Designing a minibinder against a WYL domain-containing protein

The target was a WYL domain-containing protein from Colwellia.

Target sequence: MPKLELLNAHGLIIRTNSHYLVATKTHSPDVFQLFKLSKILAVSNNLEDNQFCANDIKEYLSSNATGYLLSKKLIKLELLATGPALLIFEEAMLSENQKIDLIENSMVRTAKVKVSVEFTHELVHFLLWFGGYVKVLQPTELIEKIEERKSYLMG

Starting binder sequence: SSSSASAKALRAKFKSPLDYAMALNKAFVIIADDLDEIFEAKKKGLSDEEAQRRIDELKEKFLKKQKDSPQAEGVFNMLAELFKKYYQ

Computed backbone of the complex, before any changes:
């Protein structure tokens, strides 16, 4: 039998690549969690009223940048951006702390980009779109996530 | 980084810096090769008038395919400006 969870449903997050239920467990009704819809096998109504959550769902989502974060901490993103990709980073600074350091003696204009950002599914998707124009150097958890997603694109 | 008033106005229409960057990248994938060709030709002597005509033609084709994107014209114009600066 699959594991059964008793949840208080509070909302849905709809994204391009995945959808999430925002809910609390009945034994922890004040702690929001995300449940990936694709991993839910079946749903049944328990006929009990939803338990009140003392914490504001809008503040949870706003404070965590959507509640679909892969980590609640800011990551220190370091990457190499080459040629046309560098134009995007120069125009659309991901944060005011973004730094761009040009690399000397490069056949194609290349820079190291450093920025503190939230670790989100959107960030992973954004970085993947650059293909070979971007090479992520740090952090390891982001590199691993990108490599996981590349298996889908190689197929 | 760009500090022009039009760039600031365009960025402000997006919910986050990442959303803006994604819009630029998505359009970039579609039009960058054509912009490269136009500005390379300009380096080799193509007139400013003919380069602008080709840019305008490219913009028309891009916008025709992007009718569901209300910021598409602003994003196109920003990319064209970025390429112009890159080729200076």
């Amino acid at each position: 039998m699959p594991k059964l969870e008793l949840l208080n449903a509070h909302g849905l997050i709809i994204r391009t690549n995945s959808h999430y239920l925002v809910a609390t467990k009945t034994h922890s009704p004040d702690v929001f969690q995300l449940f990936k819809l694709s991993k839910i096998l079946a749903v049944s109504n328990n006929l009990e009223d939803n338990q009140f959550c003392a914490n504001d769902i809008k503040e949870y989502l706003s404070s965590n940048a959507t509640g679909y974060l892969l980590s609640k901490k800011l990551i220190k993103l370091e990457l190499l951006a080459t040629g046309p990709a560098l134009l995007i980073f120069e125009e659309a600074m991901l944060s005011e702390n973004q730094k761009i350091d040009l690399i000397e003696n490069s056949m194609v204009r290349t820079a190291k980009v450093k920025v503190s950002v939230e670790f989100t599914h959107e960030l992973v998707h954004f970085l993947l779109w650059f293909g070979g124009y971007v090479k992520v150097l740090q952090p390891t958890e982001l590199i691993e996530k990108i490599e996981e997603r590349k298996s889908y694109l190689m197929g | 980084s760009s500090s022009s008033a039009s760039a600031k106005a365009l960025r402000a229409k997006f919910k986050s810096p990442l959303d803006y960057a994604m819009a630029l990248n998505k359009a970039f994938v579609i039009i960058a090769d054509d912009l490269d060709e136009i500005f390379e030709a300009k380096k080799k002597g193509l007139s400013d008038e003919e380069a602008q005509r080709r840019i305008d033609e490219l913009k028309e084709k891009f916008l025709k395919k992007q009718k569901d994107s209300p910021q598409a014209e602003g994003v196109f114009n920003m990319l064209a400006e970025l390429f112009k600066k890159y080729y200076q």

All structures and effects on binding described here came from computer prediction, not laboratory measurement.

In trial 1 we changed the binder's phenylalanine 28 to lysine and valine 29 to isoleucine, both in its second helix. Phe28 had rested on the target's Pro84 and Ile88, while Val29 had no regular partner. The variant's affinity was estimated to be far higher than that of the starting design. Lys28 kept those contacts and added the target's Phe130, and Ile29 reached its Trp129, so wider coverage of these aromatic rings may have helped. This became the parent, our best design so far.

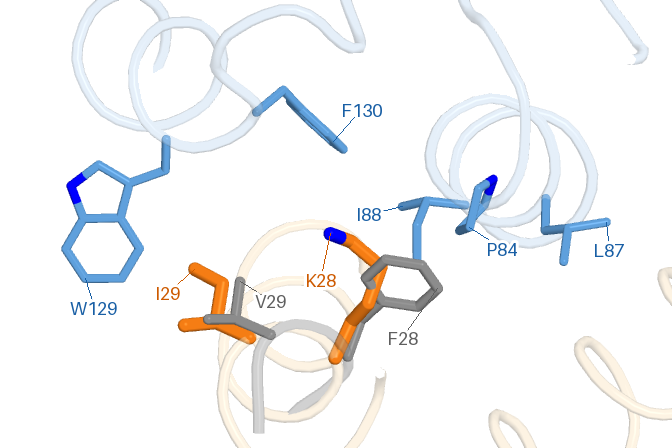
Phenylalanine 28 to lysine and valine 29 to isoleucine near the target's Ile88, Trp129 and Phe130, with old side chains gray, new ones orange and target residues blue. These views use one predicted model apiece and draw its polar contacts as dashes; the discussion ignores those that don't recur across predictions.

Trial 2 changed lysine 65 to isoleucine in the third helix and tyrosine 86 to tryptophan in the fourth. Only Tyr86 had lasting contacts, with the target's Gly83 and Leu87. The model suggested that the pair severely hindered recognition. No reliable complex emerged to explain why.

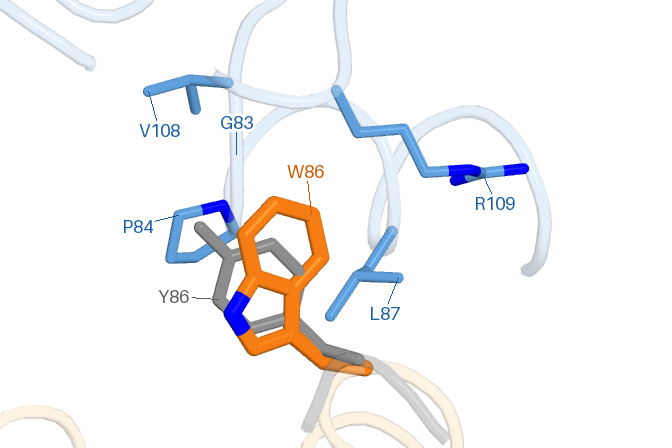
Tyrosine 86 to tryptophan, overlaid on the parent's pose near the target's Gly83 and Leu87.

Trial 3 changed asparagine 25 to phenylalanine, lysine 28 to phenylalanine and alanine 32 to lysine. Asn25 and Lys28 had both touched the target's Phe130, and Ala32 had been free. Predicted affinity moved sharply downward. Phe25 met the target's Phe126, Trp129 and Phe130, Phe28 missed Phe130, and Lys32 grazed its Tyr133. Perhaps the two new rings crowded this surface.

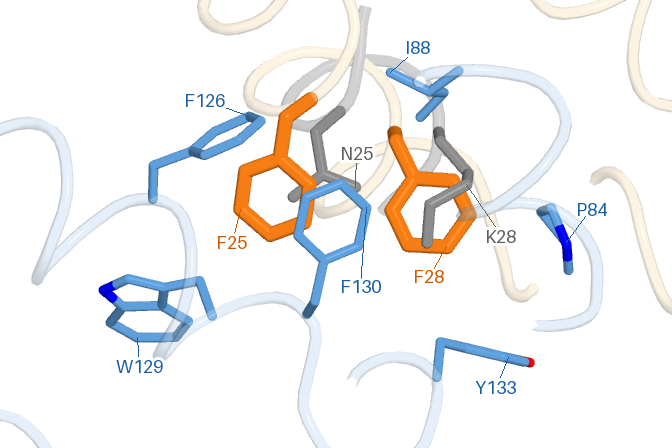
Asparagine 25 and lysine 28 to phenylalanine near the target's Phe126, Trp129 and Phe130.

Trial 4 changed asparagine 25 to phenylalanine and lysine 26 to arginine, residues that had lain against the target's Phe130 and Trp129 respectively. Incorporating both was expected to reduce affinity greatly. The binder's placement was uncertain, although bulk at position 25 was again a suspect.

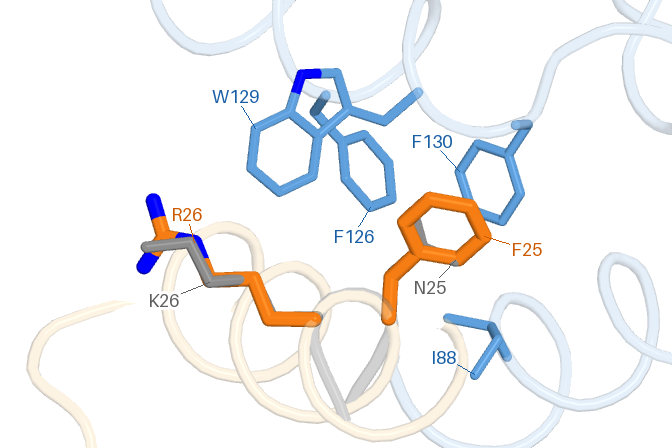
Asparagine 25 to phenylalanine and lysine 26 to arginine, overlaid on the parent's pose near the target's Trp129 and Phe130.

Trial 5 changed lysine 28 to phenylalanine and aspartate 36 to glutamate. Lys28 had spanned the target's Pro84, Ile88 and Phe130, while Asp36 had no steady partner. The takeaway was that modelled binding deteriorated badly. Phe28 traded the target's Phe130 for Tyr133 and Glu36 stayed unengaged, so the ring may have fitted poorly in this setting.

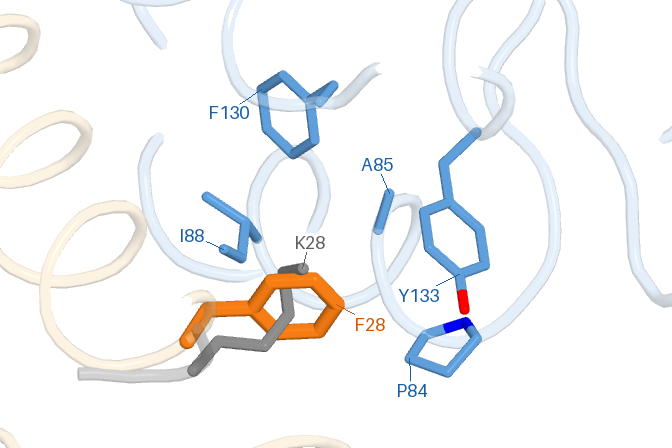
Lysine 28 to phenylalanine near the target's Pro84, Ile88, Phe130 and Tyr133.

Trial 6 changed alanine 7 to histidine, in the first helix, and tyrosine 86 to tryptophan. Ala7 had brushed the target's Glu91, and Tyr86 had covered its Gly83 and Leu87. This left the predicted hold looser than the parent's. Yet His7 hydrogen-bonded to the target's Glu91 and Trp86 added its Arg109, so the contacts did not explain the loss.

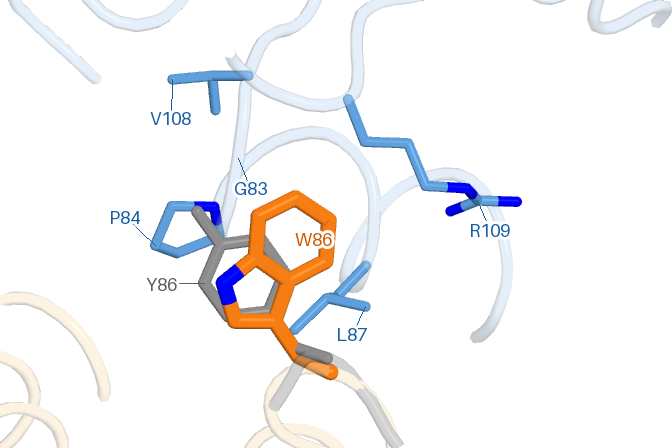
Tyrosine 86 to tryptophan near the target's Gly83, Leu87 and Arg109.

Trial 7 changed alanine 7 to valine and, in the fourth helix, leucine 79 to isoleucine and leucine 82 to glutamate. Ala7 and Leu79 had skimmed the target's Glu91 and Ile88 respectively, and Leu82 had pressed on its Leu87 and Glu91. Affinity was estimated to be far below the parent's. There was no dependable pose, but a negative charge between a leucine and another glutamate was plausibly costly.

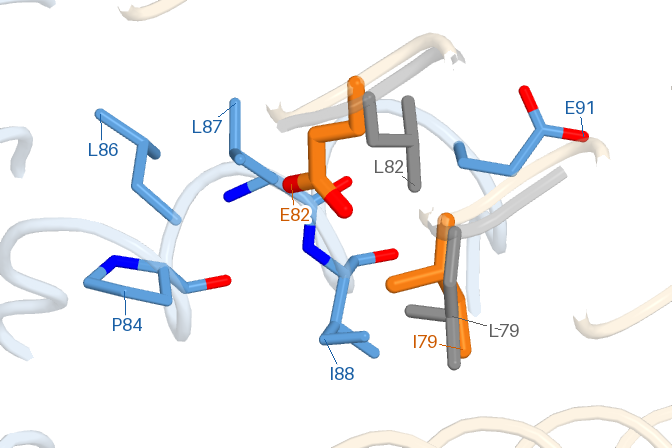
Leucine 82 to glutamate and leucine 79 to isoleucine, overlaid on the parent's pose near the target's Leu87, Ile88 and Glu91.

Trial 8 changed lysine 26 to arginine and lysine 28 to phenylalanine. Lys26 had leaned on the target's Trp129, and Lys28 on its Pro84, Ile88 and Phe130. The model suggested that recognition was strongly hindered. Arg26 lost its partner, and Phe28 again swapped the target's Phe130 for Tyr133. Asn25 gained the target's Phe126, but apparently could not compensate.

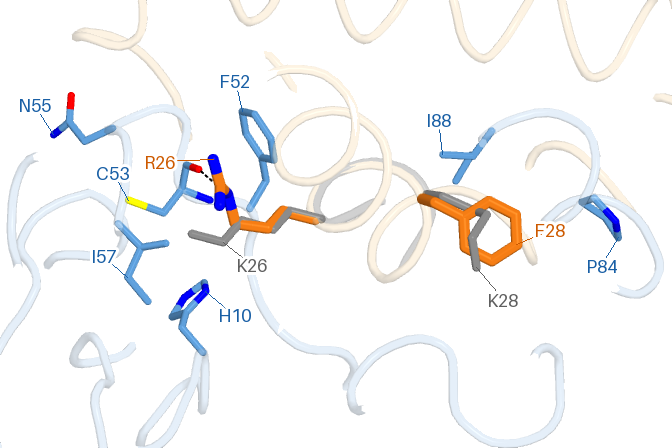
Lysine 28 to phenylalanine and lysine 26 to arginine, with the parent overlaid on the new pose and target residues including Pro84 and Ile88.

Trial 9 changed leucine 24 to isoleucine and tyrosine 86 to serine. Leu24 had sat against the target's Ile88 and Glu91, and Tyr86 against its Gly83 and Leu87. Computed affinity moved steeply downward. The model found no convincing arrangement, though serine was probably too small to replace the ring.

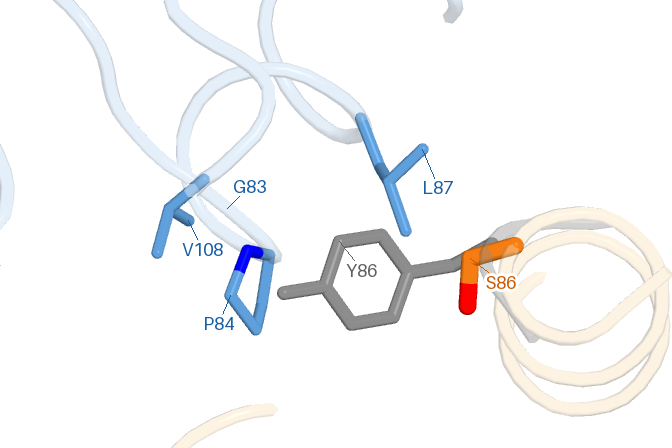
Tyrosine 86 to serine, overlaid on the parent's pose near the target's Gly83 and Leu87.

Trial 10 changed alanine 32 to lysine and aspartate 36 to glutamate, neither of which had consistently touched the target. Incorporating them was predicted to boost affinity. Lys32 settled on the target's Pro84 and Glu36 brushed it, while Lys28 left its Phe130. The longer side chains may have extended the interface and, being oppositely charged and a turn apart, steadied the helix. This became the parent.

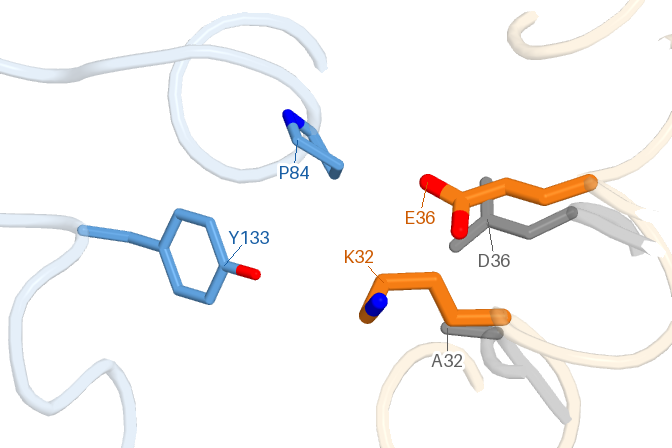
Alanine 32 to lysine and aspartate 36 to glutamate near the target's Pro84 and Tyr133.

Trial 11 changed lysine 28 to phenylalanine and tyrosine 86 to tryptophan. In this parent, Lys28 touched the target's Pro84 and Ile88, and Tyr86 its Gly83, Leu87 and Arg109. Here, modelled binding deteriorated greatly. Both rings merely inherited those partners, and Lys32 lost the target's Pro84, hinting at extra bulk without a better fit.

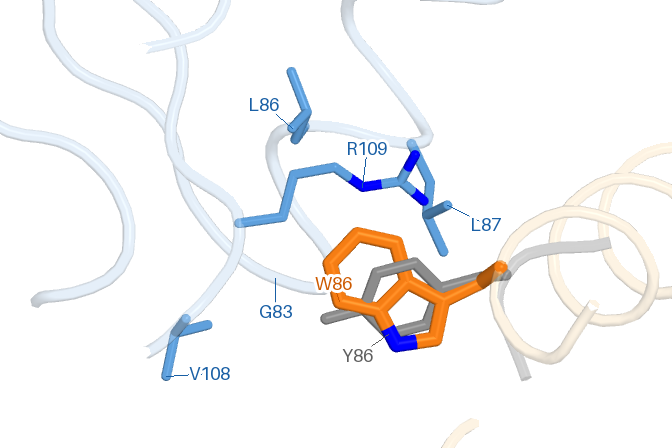
Tyrosine 86 to tryptophan near the target's Gly83, Leu87 and Arg109.

Trial 12 changed asparagine 25 to glycine and methionine 78 to leucine. Asn25 had contacted the target's Phe130, and Met78, in the fourth helix, its Glu91. This left the predicted hold much looser. Without a trustworthy structure, we could not tell which change mattered.

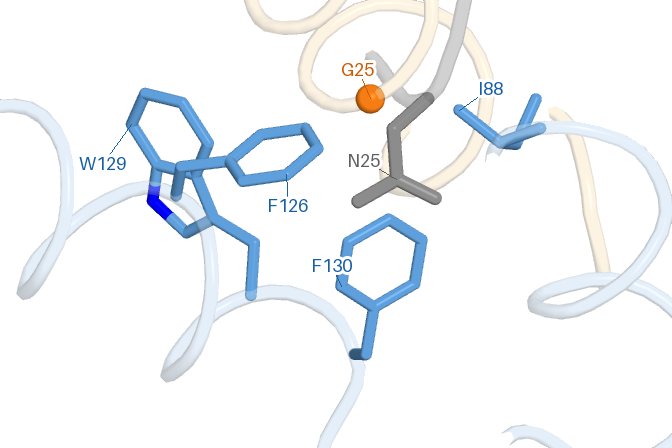
Asparagine 25 to glycine near the target's Phe126, Trp129 and Phe130.

Trial 13 changed methionine 22 to aspartate and lysine 28 to serine. Met22 had rested on the target's Phe126, and Lys28 on its Pro84 and Ile88. Affinity was estimated to be close to the parent's. Asp22 kept its contact, Ser28 only skimmed its partners, and Asn25 picked up the target's Ile88. Lysine's charge at position 28 therefore seemed dispensable, but we kept the parent.

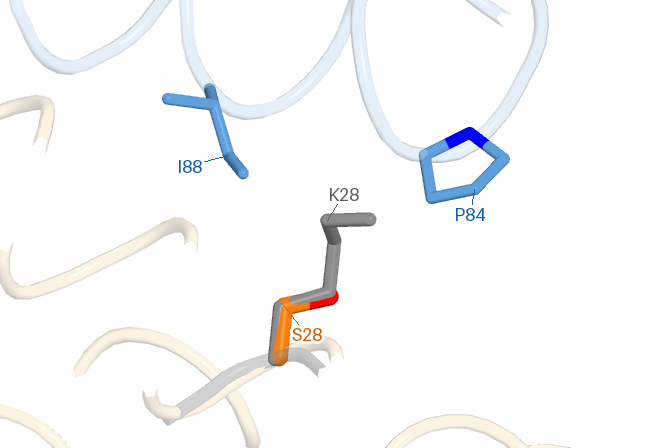
Lysine 28 to serine near the target's Pro84 and Ile88.

Trial 14 changed asparagine 25 to glycine, lysine 28 to phenylalanine and tyrosine 86 to tryptophan. Asn25 had touched the target's Phe130, Lys28 its Pro84 and Ile88, and Tyr86 its Gly83, Leu87 and Arg109. The model suggested that the trio enhanced recognition, and it became the parent.

Gly25 lay lightly against the target's Phe126, Trp129 and Phe130, and Phe28 now reached its Ile88, Phe130 and Tyr133 together. Trp86 added the target's Pro84 and Val108, and Glu36 hydrogen-bonded to its Tyr133, although the binder's Pro17 and Leu18 lost contacts. Only Gly25 separated this variant from trial 11, so glycine made the difference in this background. Removing a side chain probably let the helix resettle so that both rings fitted.

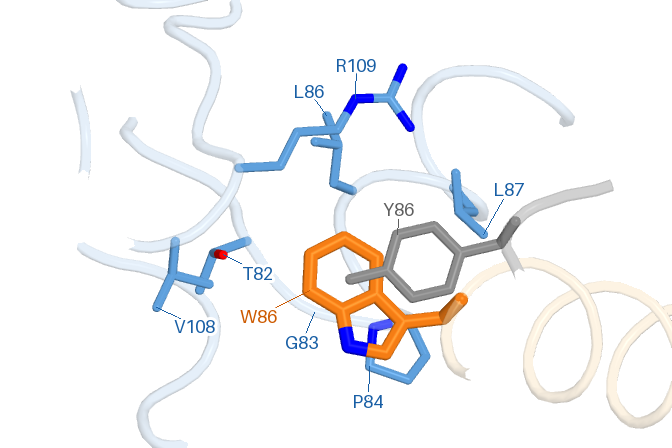
Tyrosine 86 to tryptophan near the target's Gly83, Pro84, Leu87, Val108 and Arg109.

Trial 15 changed arginine 11 to tyrosine, in the first helix, and phenylalanine 28 to isoleucine. Arg11 had formed a salt bridge with the target's Glu91, and Phe28 had joined its Ile88, Phe130 and Tyr133. Predicted affinity moved far downward. Tyr11 found no partner, and Ile28 shifted to the target's Pro84, Leu87 and Ile88. Losing either the charge pair or the aromatic contacts could have been responsible.

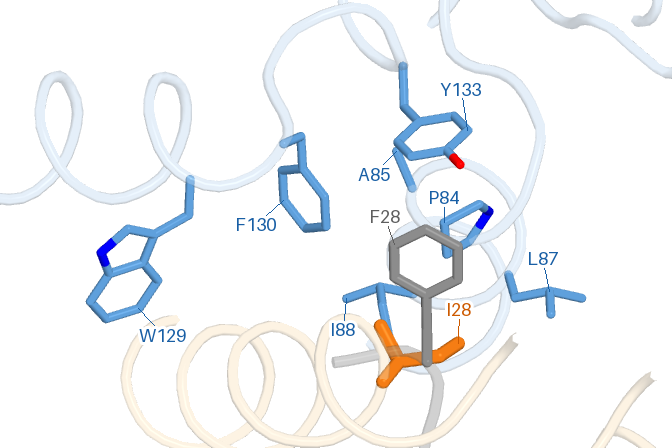
Phenylalanine 28 to isoleucine near the target's Pro84, Leu87, Ile88, Phe130 and Tyr133.

Trial 16 changed lysine 26 to arginine and, in the fourth helix, phenylalanine 83 to aspartate. They had lain on the target's Trp129 and Pro84 respectively. Incorporating both was expected to reduce affinity sharply. Arg26 kept its partner, but Asp83 had none, and both Phe28 and Glu36 lost the target's Tyr133. Replacing a nonpolar ring with a charge may have unsettled this edge.

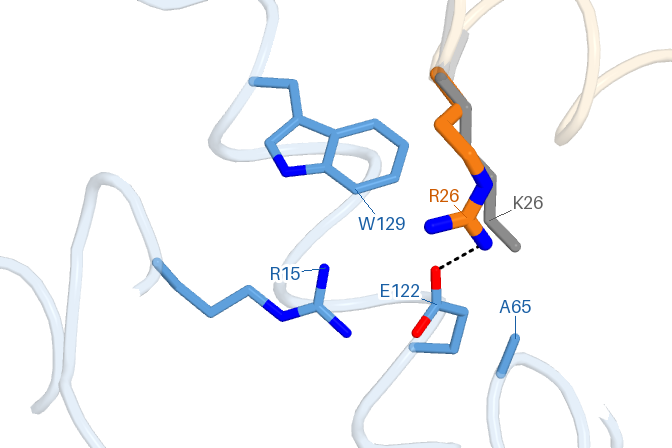
Lysine 26 to arginine, with the parent overlaid on the new pose and target residues including Glu122 and Trp129.

Trial 17 changed isoleucine 29 to valine and tryptophan 86 to threonine. Ile29 had touched the target's Trp129, and Trp86 its Gly83, Pro84, Leu87, Val108 and Arg109. The upshot was that computed binding deteriorated severely. Val29 kept its contact, but Thr86 reached only the target's Gly83 and Pro84, making the missing ring the likelier cause.

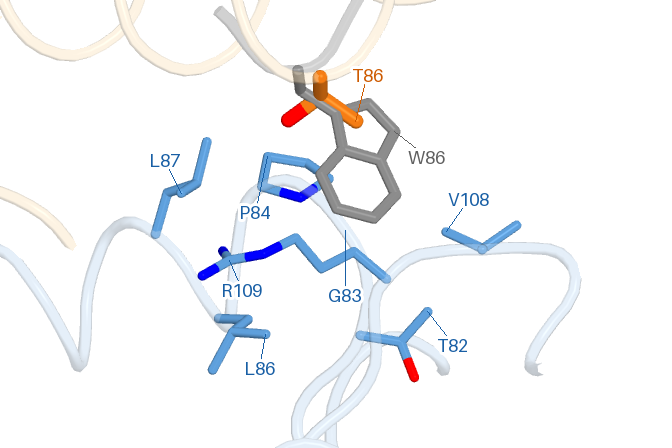
Tryptophan 86 to threonine near the target's Gly83, Pro84, Leu87, Val108 and Arg109.

Trial 18 changed alanine 7 to tyrosine, glycine 25 to proline and isoleucine 29 to valine. Ala7 had grazed the target's Glu91, Gly25 had skimmed its Phe126, Trp129 and Phe130, and Ile29 had rested on that Trp129. This left the predicted hold far looser. No pose was credible, but proline, lacking a backbone hydrogen-bond donor, may have distorted the second helix.

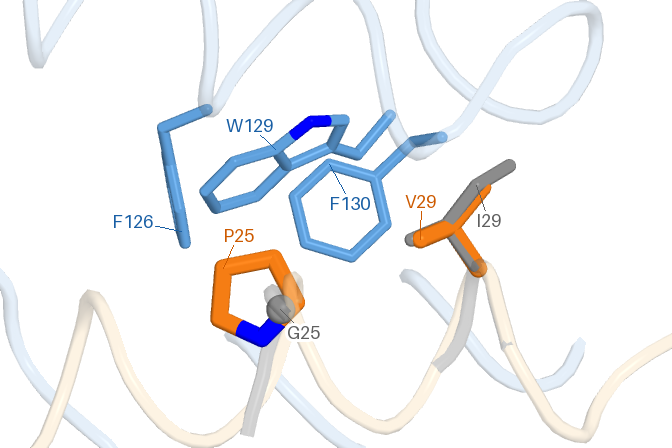
Glycine 25 to proline and isoleucine 29 to valine, overlaid on the parent's pose near the target's Phe126, Trp129 and Phe130.

The best design was thus that of trial 14, with a confidently modelled interface and predicted binding far above the start. It carried Gly25, Ile29, Lys32, Glu36 and Trp86, with position 28 back to phenylalanine.

Final binder sequence: SSSSASAKALRAKFKSPLDYAMALGKAFIIIKDDLEEIFEAKKKGLSDEEAQRRIDELKEKFLKKQKDSPQAEGVFNMLAELFKKWYQ

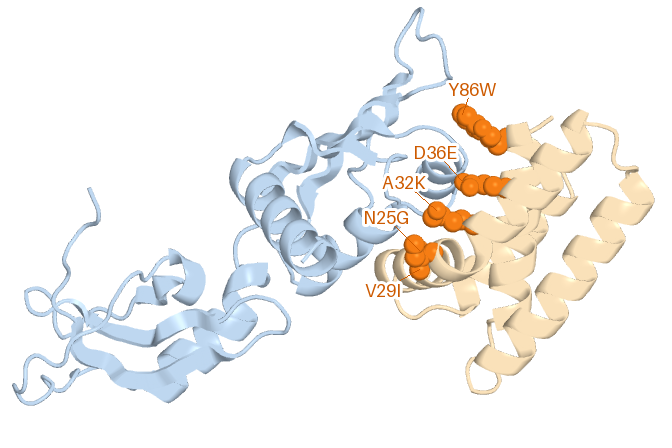
The final complex, with the target pale blue, the binder pale orange and side chains that differ from the start as orange spheres.

So what did this target want? The predictions favored nonpolar coverage from the binder's second and fourth helices. Ala21, Met22, Lys26, Phe28 and Ile29 met the target's aromatic patch of Phe126, Trp129, Phe130 and Tyr133. The binder's Leu24, Leu79, Leu82 and Phe83 covered the target's Pro84, Leu87 and Ile88, and a large ring at binder position 86 reached on to the target's Arg109. Polar anchors came from Arg11 and Tyr20 to the target's Glu91, and from Glu36, a turn beyond Lys32, to its Tyr133.

The predictions favored Phe28 and Trp86 together only when glycine made room at position 25. They disfavored binder variants with phenylalanine or proline at 25, arginine at 26, acids at 82 or 83, small residues at 86, or larger ones at 7, although each of these came with other changes and none could be blamed alone.